# Changing an antibody Fv against a Caulobacter pentapeptide repeat-containing protein

The target, a pentapeptide repeat-containing protein from Caulobacter: MDAQITESQLLARYRRGERVFSNLDIVADGSDALESAVLDGVEMRGCCLAVSLRGTSLRRSGMRCNLKTCDFTGADLTGADFRDAALCATTFKGAKMEGARFAGAFFHSYSLADGETPDW

The starting Fv, numbered sequentially along each chain: VH: EVQLVESGGGVVQPGGSLRLSCAASGFTFSDYEISWIRQAPGKGLEWVSGIEGKFRRAYYRDSVKGRFTISRDNSRKTLYLQMNSLRAEDTAVYYCARILDSRDYDGGFDYWGQGTTVTVSS VL: DIVMTQTPLSLPVTPGEPASISCRSNQDLRRFGRDSRLEWYLQKPGQSPRLLIYKASDRFSGVPDRFSGSGAGTDFTLRISRVEAEDVGVYYCMQSHKGPQTFGQGTKVDIK

Predicted starting complex, target first:
């Protein structure tokens, strides 16, 4: 079982300069601290996130991890790397996805092809 | 208790149509992706189509795209498979099956119906 | 599509003895070098399939502990520690790593 931190703790660590987060279970704490936050360049290595990222800036981020249930509505995903990510129960409505990569990202019965982006 | 019950199978000529139903009970239907999986006589299992619960996005194996349409009615807790332009190769028992869905894993089919038989013959 | 290969295709057994079934994938089923996305099912005669094992080694609710799964990546094994008469049927592995989900050919387990 991975060590658990809250969305508020993640944001605090990012603001102190951390960019690489490994093998963490990142959970909501009711604050919605990550909504509209800036997390550009963050790298989530083997993490599991279950948080709202509405309006969050994730430009050039590494998101090759378990993102089940995350809400990316209106997020800026420009240049982000979502290859092979688990995307079950996610939402990408209104997200900016220029240059984002999703090859091999999947939910249940479907895996995204090279060049394909979520349309949900 | 989770239950899935298929119906609507039958005998049809090539080029014909059938509509299968899968009635669900014992769980929050709208929270789950449900799939159709088929088994030709004496053969193994083959995934056919799935539909997720939240946005009702539908997915199909290539050989049925354009011919089959999966849909769901969350208020009636019912899954459907509209099969058009049927071919002999579509002859099979058709099962509906619920995906196993937990916080950190979503894979496998944890509950299956009893199946309904579709026979396409002239 | 990912190809799943089971061996043997037919497995005669004697009650009380152990049995093993192999499943191989032509692709690594791990996500980020972690959990292998592989399931095992039993289809008893005249019945629909039943989930036994998910995530390569996790036993589904209500499945007896004589059933165990092992392996990672591309090579997987289902083991029955002491076969019972009720265990006859066809066993399938399935990958849930990449859509479309694909099954092995099945292994028919039958009493000698």
């Amino acid at each position: 079982m991975d060590a658990q931190i809250t969305e508020s703790q993640l944001l605090a660590r990012y603001r102190r300069g951390e960019r690489v987060f490994s093998n963490l279970d990142i959970v909501a704490d009711g604050s919605d601290a990550l909504e509209s936050a800036v997390l550009d360049g963050v790298e989530m290595r083997g993490c599991c996130l279950a948080v709202s990222l509405r309006g969050t800036s994730l430009r050039r981020s590494g998101m090759r991890c378990n993102l089940k249930t995350c809400d990316f509505t209106g997020a800026d995903l420009t240049g982000a790397d979502f290859r092979d990510a688990a995307l079950c129960a996610t939402t990408f409505k209104g997200a900016k996805m220029e240059g984002a990569r999703f090859a091999g990202a999947f939910f249940h019965s479907y895996s995204l092809a090279d060049g394909e982006t979520p349309d949900w | 208790e989770v239950q899935l019950v298929e119906s609507g199978g039958g005998v049809v000529q090539p080029g014909g149509s059938l509509r299968l139903s899968c009635a669900a009970s014992g769980f929050t239907f709208s929270d789950y992706e449900i799939s159709w999986i088929r088994q030709a006589p004496g053969k193994g299992l083959e995934w056919v189509s799935g539909i997720e619960g939240k946005f009702r996005r539908a997915y199909y194996r290539d050989s049925v795209k354009g011919r089959f349409t999966i849909s769901r009615d969350n208020s009636r807790k019912t899954l459907y498979l509209q099969m058009n332009s049927l071919r002999a190769e579509d002859t099979a028992v058709y099962y509906c099956a619920r995906i196993l869905d937990s916080r950190d894993y979503d894979g496998g089919f944890d509950y299956w119906g009893q199946g309904t038989t579709v026979t396409v013959s002239s | 599509d990912i190809v799943m290969t089971q061996t043997p295709l037919s497995l005669p057994v004697t009650p009380g003895e152990p049995a093993s079934i192999s499943c191989r994938s032509n692709q690594d089923l791990r996500r980020f070098g972690r959990d292998s996305r592989l399931e095992w099912y039993l289809q008893k005669p005249g019945q629909s399939p039943r989930l036994l094992i998910y995530k390569a080694s996790d036993r589904f609710s209500g499945v007896p502990d004589r059933f165990s799964g092992s392996g990672a990546g591309t090579d997987f094994t289902l083991r029955i520690s002491r076969v019972e008469a009720e265990d006859v049927g066809v066993y399938y592995c399935m990958q849930s790593h990449k859509g479309p989900q694909t099954f092995g050919q099945g292994t028919k387990v039958d009493i000698k």

All structures and effects on binding described here are computed and have not been tested experimentally.

## Round 1: light-chain R31V

The binder is changed by light-chain R31V, and predicted binding is impaired. In CDR-L1, the arginine forms a salt bridge with target D84, hydrogen-bonds to the backbone of target D84 and G104, and lies against target F106. Valine only grazes F106, and probably falls short because it has neither the reach nor the polar tip. The starting sequence remains the working design.

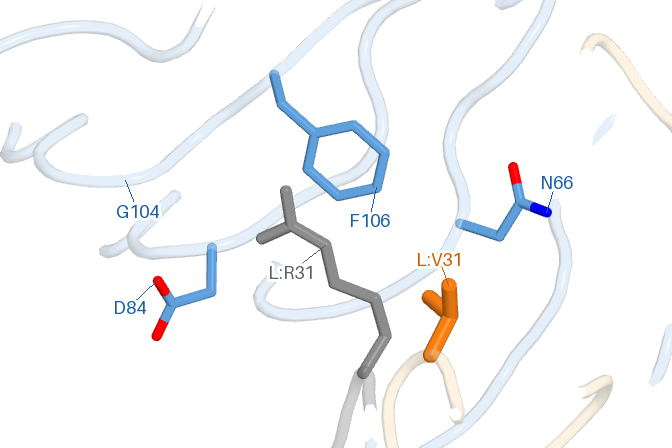
Light-chain R31V near target D84, G104 and F106, with the old side chain gray, the new one orange and target residues blue. Each close-up shows one of several predicted models, with close polar atoms joined by dashes; the text counts only contacts that most of the models share.

## Round 2: light-chain Q101G

The binder bearing light-chain Q101G is predicted to hold the target about as well as the working design. This CDR-L3 glutamine rests on target S109 and hydrogen-bonds to it, whereas glycine makes no lasting contact. That exposed-looking polar interaction seems to be worth little. The change is not adopted.

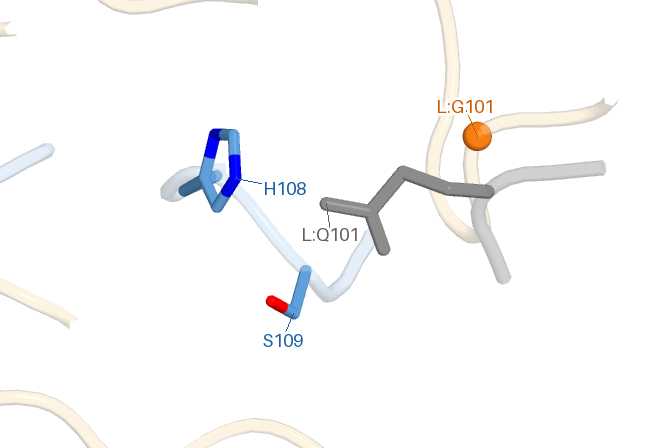
Light-chain Q101G beside target H108 and S109.

## Round 3: heavy-chain S102G

Set against the working design, the heavy-chain S102G variant has much the same computed binding. This CDR-H3 position hydrogen-bonds to target K68 through the backbone, which glycine does equally well. Other contacts shift, and even the salt bridge from light-chain R31 to target D84 goes without net cost. Serine stays.

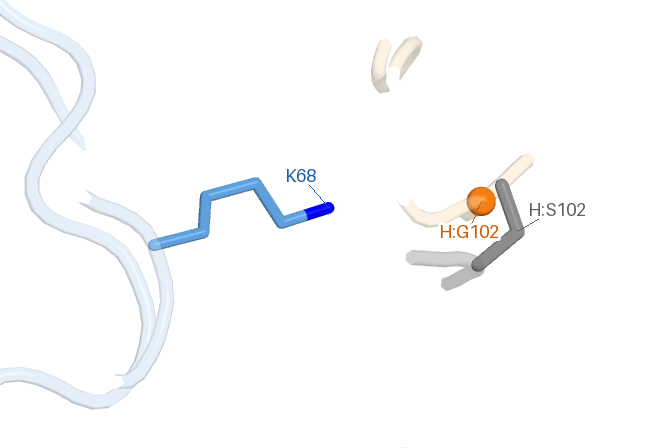
Heavy-chain S102G beside target K68.

## Round 4: heavy-chain D106Y

Should heavy-chain D106Y be made, recognition of the target is expected to deteriorate. The CDR-H3 aspartate sits against target C88 and H108 and hydrogen-bonds to the histidine. Tyrosine adds contact with target K68 and F106 but loses that bond, while light-chain R37 comes off target F106. Extra surface apparently cannot replace a well-placed polar group, so aspartate is kept.

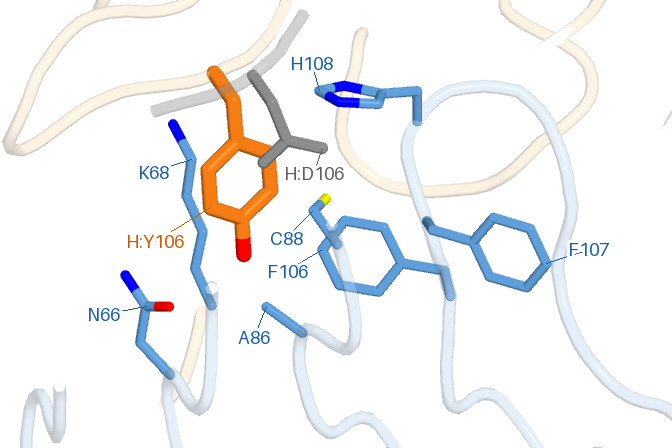
Heavy-chain D106Y among target K68, C88, F106 and H108.

## Round 5: heavy-chain I99N + light-chain R31Q + F32Q + Q101T

With heavy-chain I99N + light-chain R31Q + F32Q + Q101T, the binder likely falls far below the working design. Among the contacts at stake are heavy-chain I99 on target H108 and light-chain F32 on target R64, C65 and A85. Making both residues polar while removing the arginine could be costly, but the variant has no reliable modeled pose and no single change can be blamed. All are dropped.

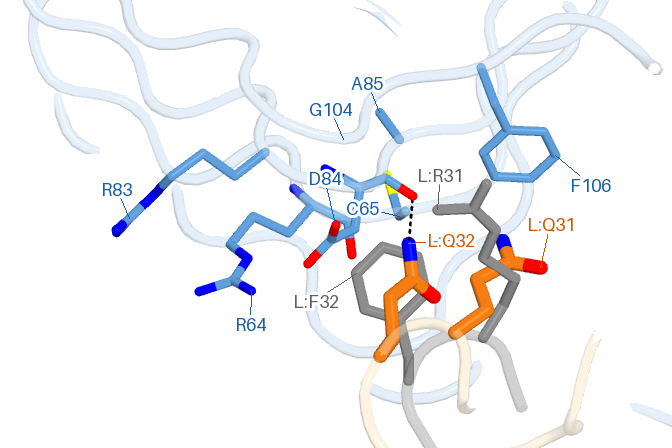
Light-chain R31Q and F32Q near target R64, C65, D84, A85 and F106.

## Round 6: heavy-chain Y59D

Heavy-chain Y59D appears beneficial to predicted binding. The CDR-H2 tyrosine lies against target F107 and Y110, while aspartate only brushes target S109. The gains come elsewhere: heavy-chain R57 settles on target Y110, heavy-chain E33 rests on target S109, and heavy-chain D101 hydrogen-bonds to target H108. Removing the ring may let these neighbors seat better. This becomes the working design.

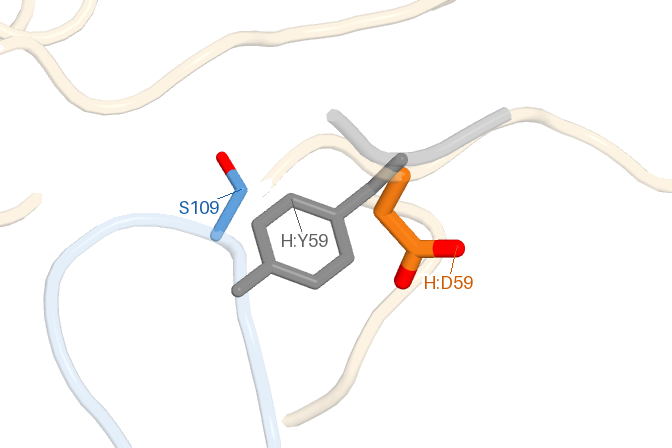
Heavy-chain Y59D near target S109, with the old binder superimposed on the new pose.

## Round 7: heavy-chain D106N

The next change is heavy-chain D106N, and what follows in the model is weaker binding. Asparagine still touches target C88, but loses both the packing against target H108 and the hydrogen bond to its backbone. Heavy-chain D101 also lets go of that histidine. Since the shape is nearly unchanged, the charged carboxylate is probably what matters, and it is retained.

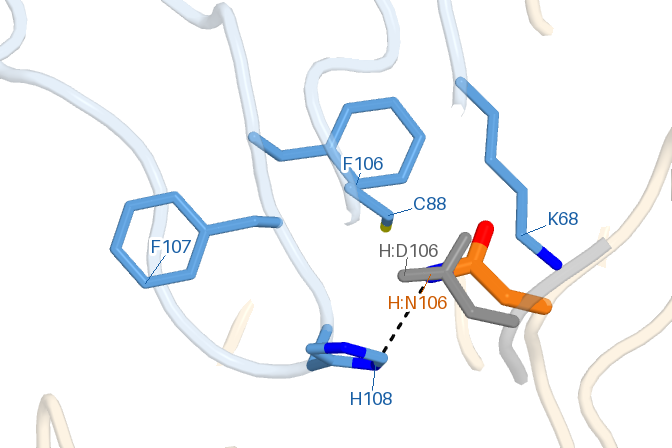
Heavy-chain D106N among target K68, C88, F107 and H108.

## Round 8: heavy-chain D106V

The binder bearing heavy-chain D106V is expected to stick far less well than the working design. No trustworthy pose emerges, so there are no new contacts to read. Valine's side chain cannot hydrogen-bond to target H108, and the result fits the tyrosine and asparagine variants in pointing to a need for the carboxylate. Aspartate stays.

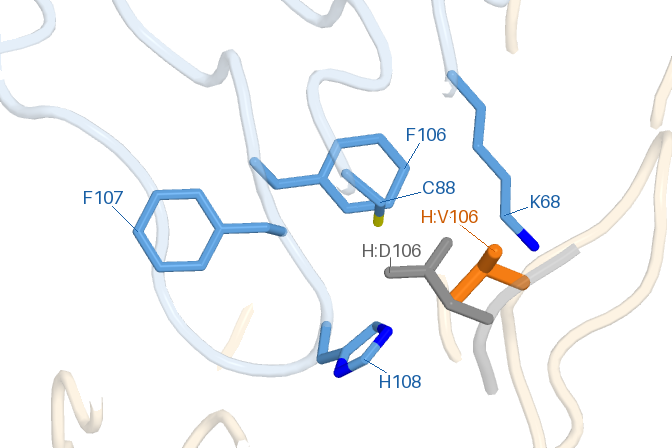
Heavy-chain D106V near target K68, C88 and H108.

## Round 9: light-chain R37Q

The light-chain R37Q variant proves inferior to the working design in computed binding. This CDR-L1 arginine rests on target F106, and glutamine makes no persistent contact. Hydrogen bonds elsewhere also lapse, including that of heavy-chain D106 to the backbone of target H108. The long cationic side chain may both suit the aromatic ring and brace nearby loops. It is kept.

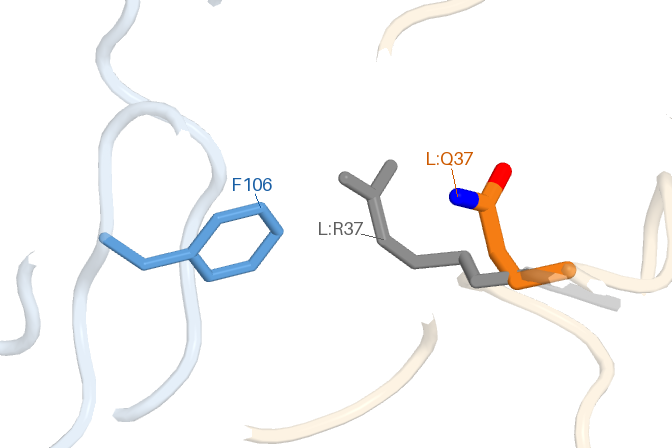
Light-chain R37Q beside target F106.

## Round 10: heavy-chain F55I

If heavy-chain F55I is made, recognition is predicted to improve. The CDR-H2 phenylalanine contacts target W120, whereas isoleucine reaches both W120 and target F107. A compact, branched hydrophobe seems to fit these aromatic residues better than another flat ring does. Isoleucine joins the working design.

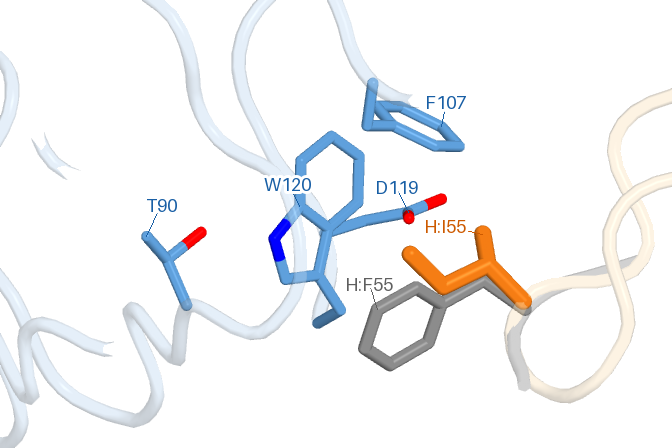
Heavy-chain F55I near target F107 and W120.

## Round 11: heavy-chain I55L

With heavy-chain I55L, the design likely ranks below the working design as a binder. Leucine keeps the contact with target W120 but loses target F107, leaving the pattern seen with phenylalanine. Leucine and isoleucine are isomers, so the advantage probably comes from branching close to the backbone. Isoleucine remains.

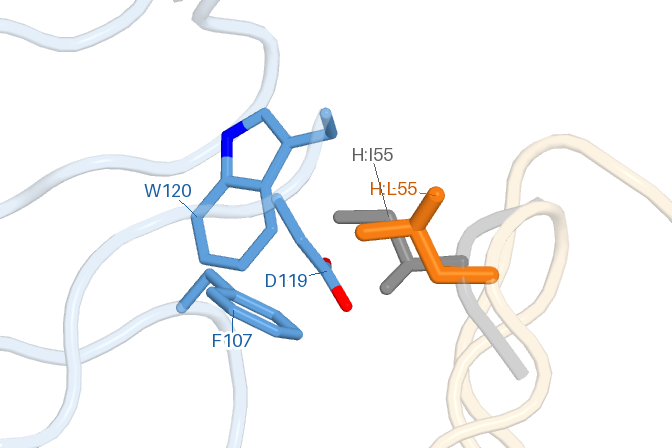
Heavy-chain I55L near target F107 and W120.

## Round 12: heavy-chain D31N + light-chain R34L

Heavy-chain D31N + light-chain R34L appears strongly detrimental to predicted binding. The CDR-H1 aspartate gives up only a glancing contact with target H108. The CDR-L1 arginine gives up salt bridges to target D2 and D25 and a hydrogen bond to the backbone of target G46, which leucine merely rests against. Arginine loss is the likelier cause, though this pair cannot establish that. Neither change is kept.

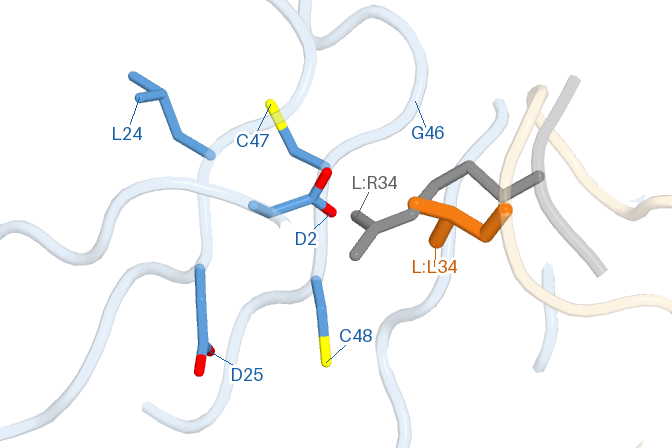
Light-chain R34L near target D2, D25 and G46.

## Round 13: heavy-chain D101E + light-chain F32T

The binder is changed by heavy-chain D101E + light-chain F32T, and modeled binding is enhanced. In CDR-H3, glutamate preserves the salt bridge to target K68 and the hydrogen bond to target H108, and now also packs against the histidine. Threonine keeps target C65, N66 and A86, leaves R64, D84 and A85, and picks up F106. This round cannot divide the credit, and both changes enter the working design.

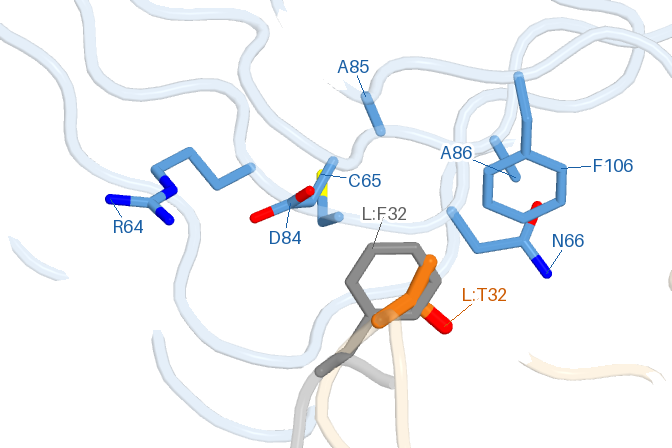
Light-chain F32T among target R64, C65, N66, A85, A86 and F106.

## Round 14: light-chain T32F

The binder bearing the reversion light-chain T32F is predicted to grip the target much more weakly. Phenylalanine regains target R64 and A85 but leaves target F106. Meanwhile, heavy-chain E52 loses its hydrogen bond to target H108, and heavy-chain I55 comes off target Y110. Threonine therefore matters in this background, perhaps through how the whole Fv seats, although the contacts hardly explain so large a drop. It stays in the working design.

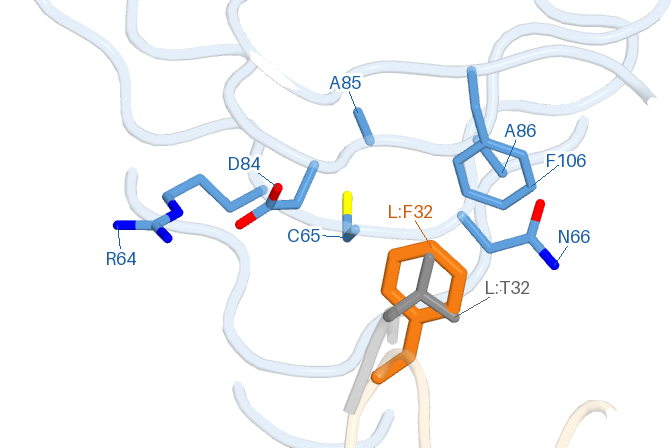
Light-chain T32F among target R64, C65, N66, A85, A86 and F106.

## Round 15: light-chain R34N

Compared with the working design, the light-chain R34N variant is far inferior in computed binding. Asparagine keeps none of the arginine's contacts with target D2, D25 and G46. Made alone, this change supports the suspicion from round 12: the acidic patch seems to need a long, positively charged side chain. Arginine is retained.

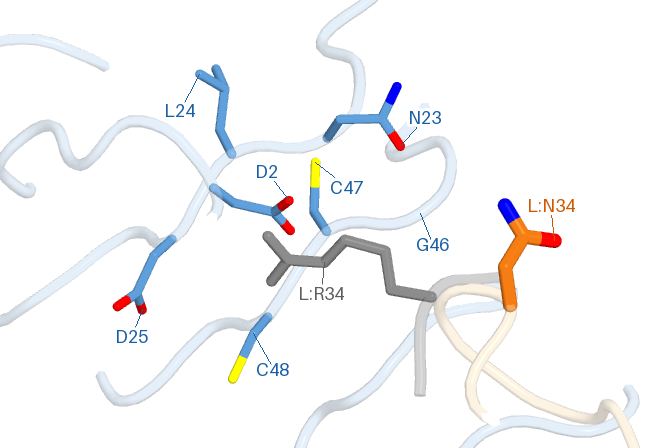
Light-chain R34N near target D2, D25 and G46.

## Round 16: heavy-chain E33G + L100F + light-chain T32F + Q101F

Should heavy-chain E33G + L100F + light-chain T32F + Q101F be made, recognition is expected to improve. Glycine in CDR-H1 gives up the glutamate's hydrogen bonds to target S109 and only skims target H108. Light-chain F101 now lies against both residues, and heavy-chain framework W47 reaches target S109, so aromatic packing may be replacing polar contacts. Heavy-chain position 100 has no stable target contact before or after.

Light-chain F32 makes the same contacts as in round 14, so its effect seems either to depend on context or to be outweighed here. No change can be credited individually, and all are carried forward.

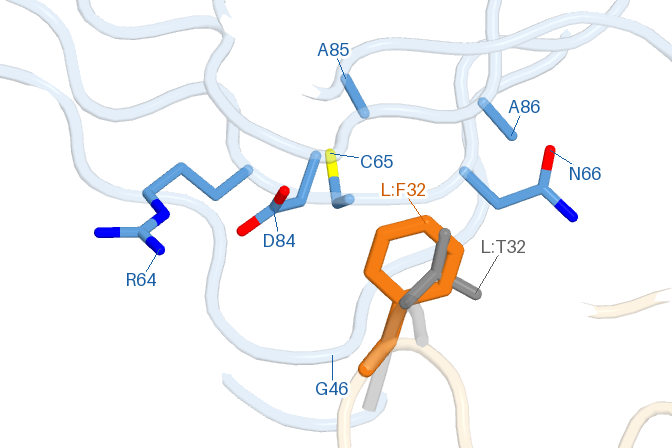
Light-chain T32F near target R64, C65, N66, A85 and A86.

## Round 17: heavy-chain E52D

With heavy-chain E52D, the binder likely ranks above the working design. Both CDR-H2 acids lie against target F107 and H108, but in this background only aspartate hydrogen-bonds to the histidine, suggesting that the shorter side chain places its carboxylate better. Heavy-chain E101 loses its own bond to target H108, while heavy-chain R57 gains one to target Y110. The change is adopted.

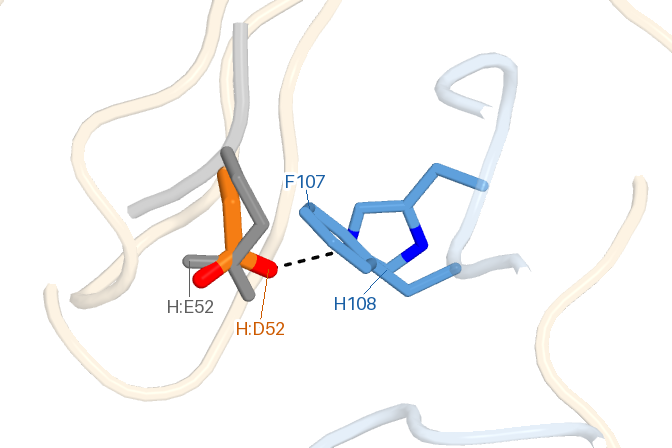
Heavy-chain E52D beside target F107 and H108.

## The final design and what the target wants

The round 17 design is the best overall, with a confidently modeled interface and far better predicted binding than the start. It carries heavy-chain E33G + E52D + F55I + Y59D + L100F + D101E and light-chain Q101F.

Its sequence: VH: EVQLVESGGGVVQPGGSLRLSCAASGFTFSDYGISWIRQAPGKGLEWVSGIDGKIRRADYRDSVKGRFTISRDNSRKTLYLQMNSLRAEDTAVYYCARIFESRDYDGGFDYWGQGTTVTVSS VL: DIVMTQTPLSLPVTPGEPASISCRSNQDLRRFGRDSRLEWYLQKPGQSPRLLIYKASDRFSGVPDRFSGSGAGTDFTLRISRVEAEDVGVYYCMQSHKGPFTFGQGTKVDIK

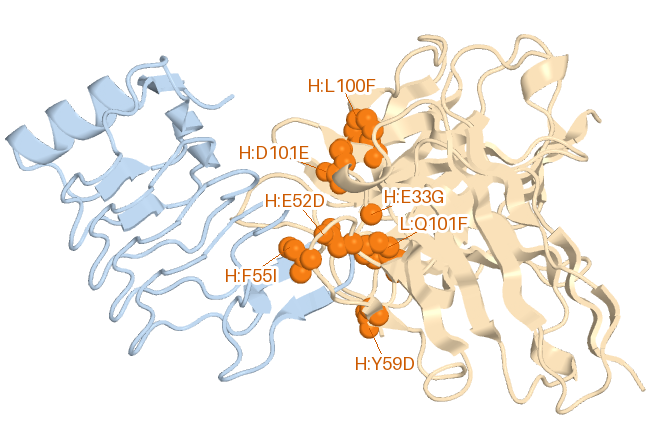
The final complex, with the target pale blue, the binder pale orange and side chains that differ from the start shown as orange spheres.

The predictions favor short carboxylates around target H108, supplied by aspartates at heavy-chain 106 and 52. They also favor arginine at light-chain 34 for target D2 and D25, and at light-chain 37 for target F106. Arginine beats valine at light-chain 31, though its polar contacts come and go. On the heavy chain, isoleucine at 55 best fits target F107 and W120, and aspartate is preferred to tyrosine at 59.

Target K68 is held by an acid at heavy-chain 101 and by CDR-H3 backbone hydrogen bonds. Heavy-chain R57 pairs with target E116 and D119, and heavy-chain R103 with target D25, but neither arginine is varied. Light-chain F101 on target H108 and S109 is supported only as part of a combination, and the choice of threonine or phenylalanine at light-chain 32 has to be judged alongside the other changes.

The models argue against neutralizing heavy-chain D106, shortening the CDR-L1 arginines, especially R34, and assuming that a larger side chain or a wider contact surface means tighter binding.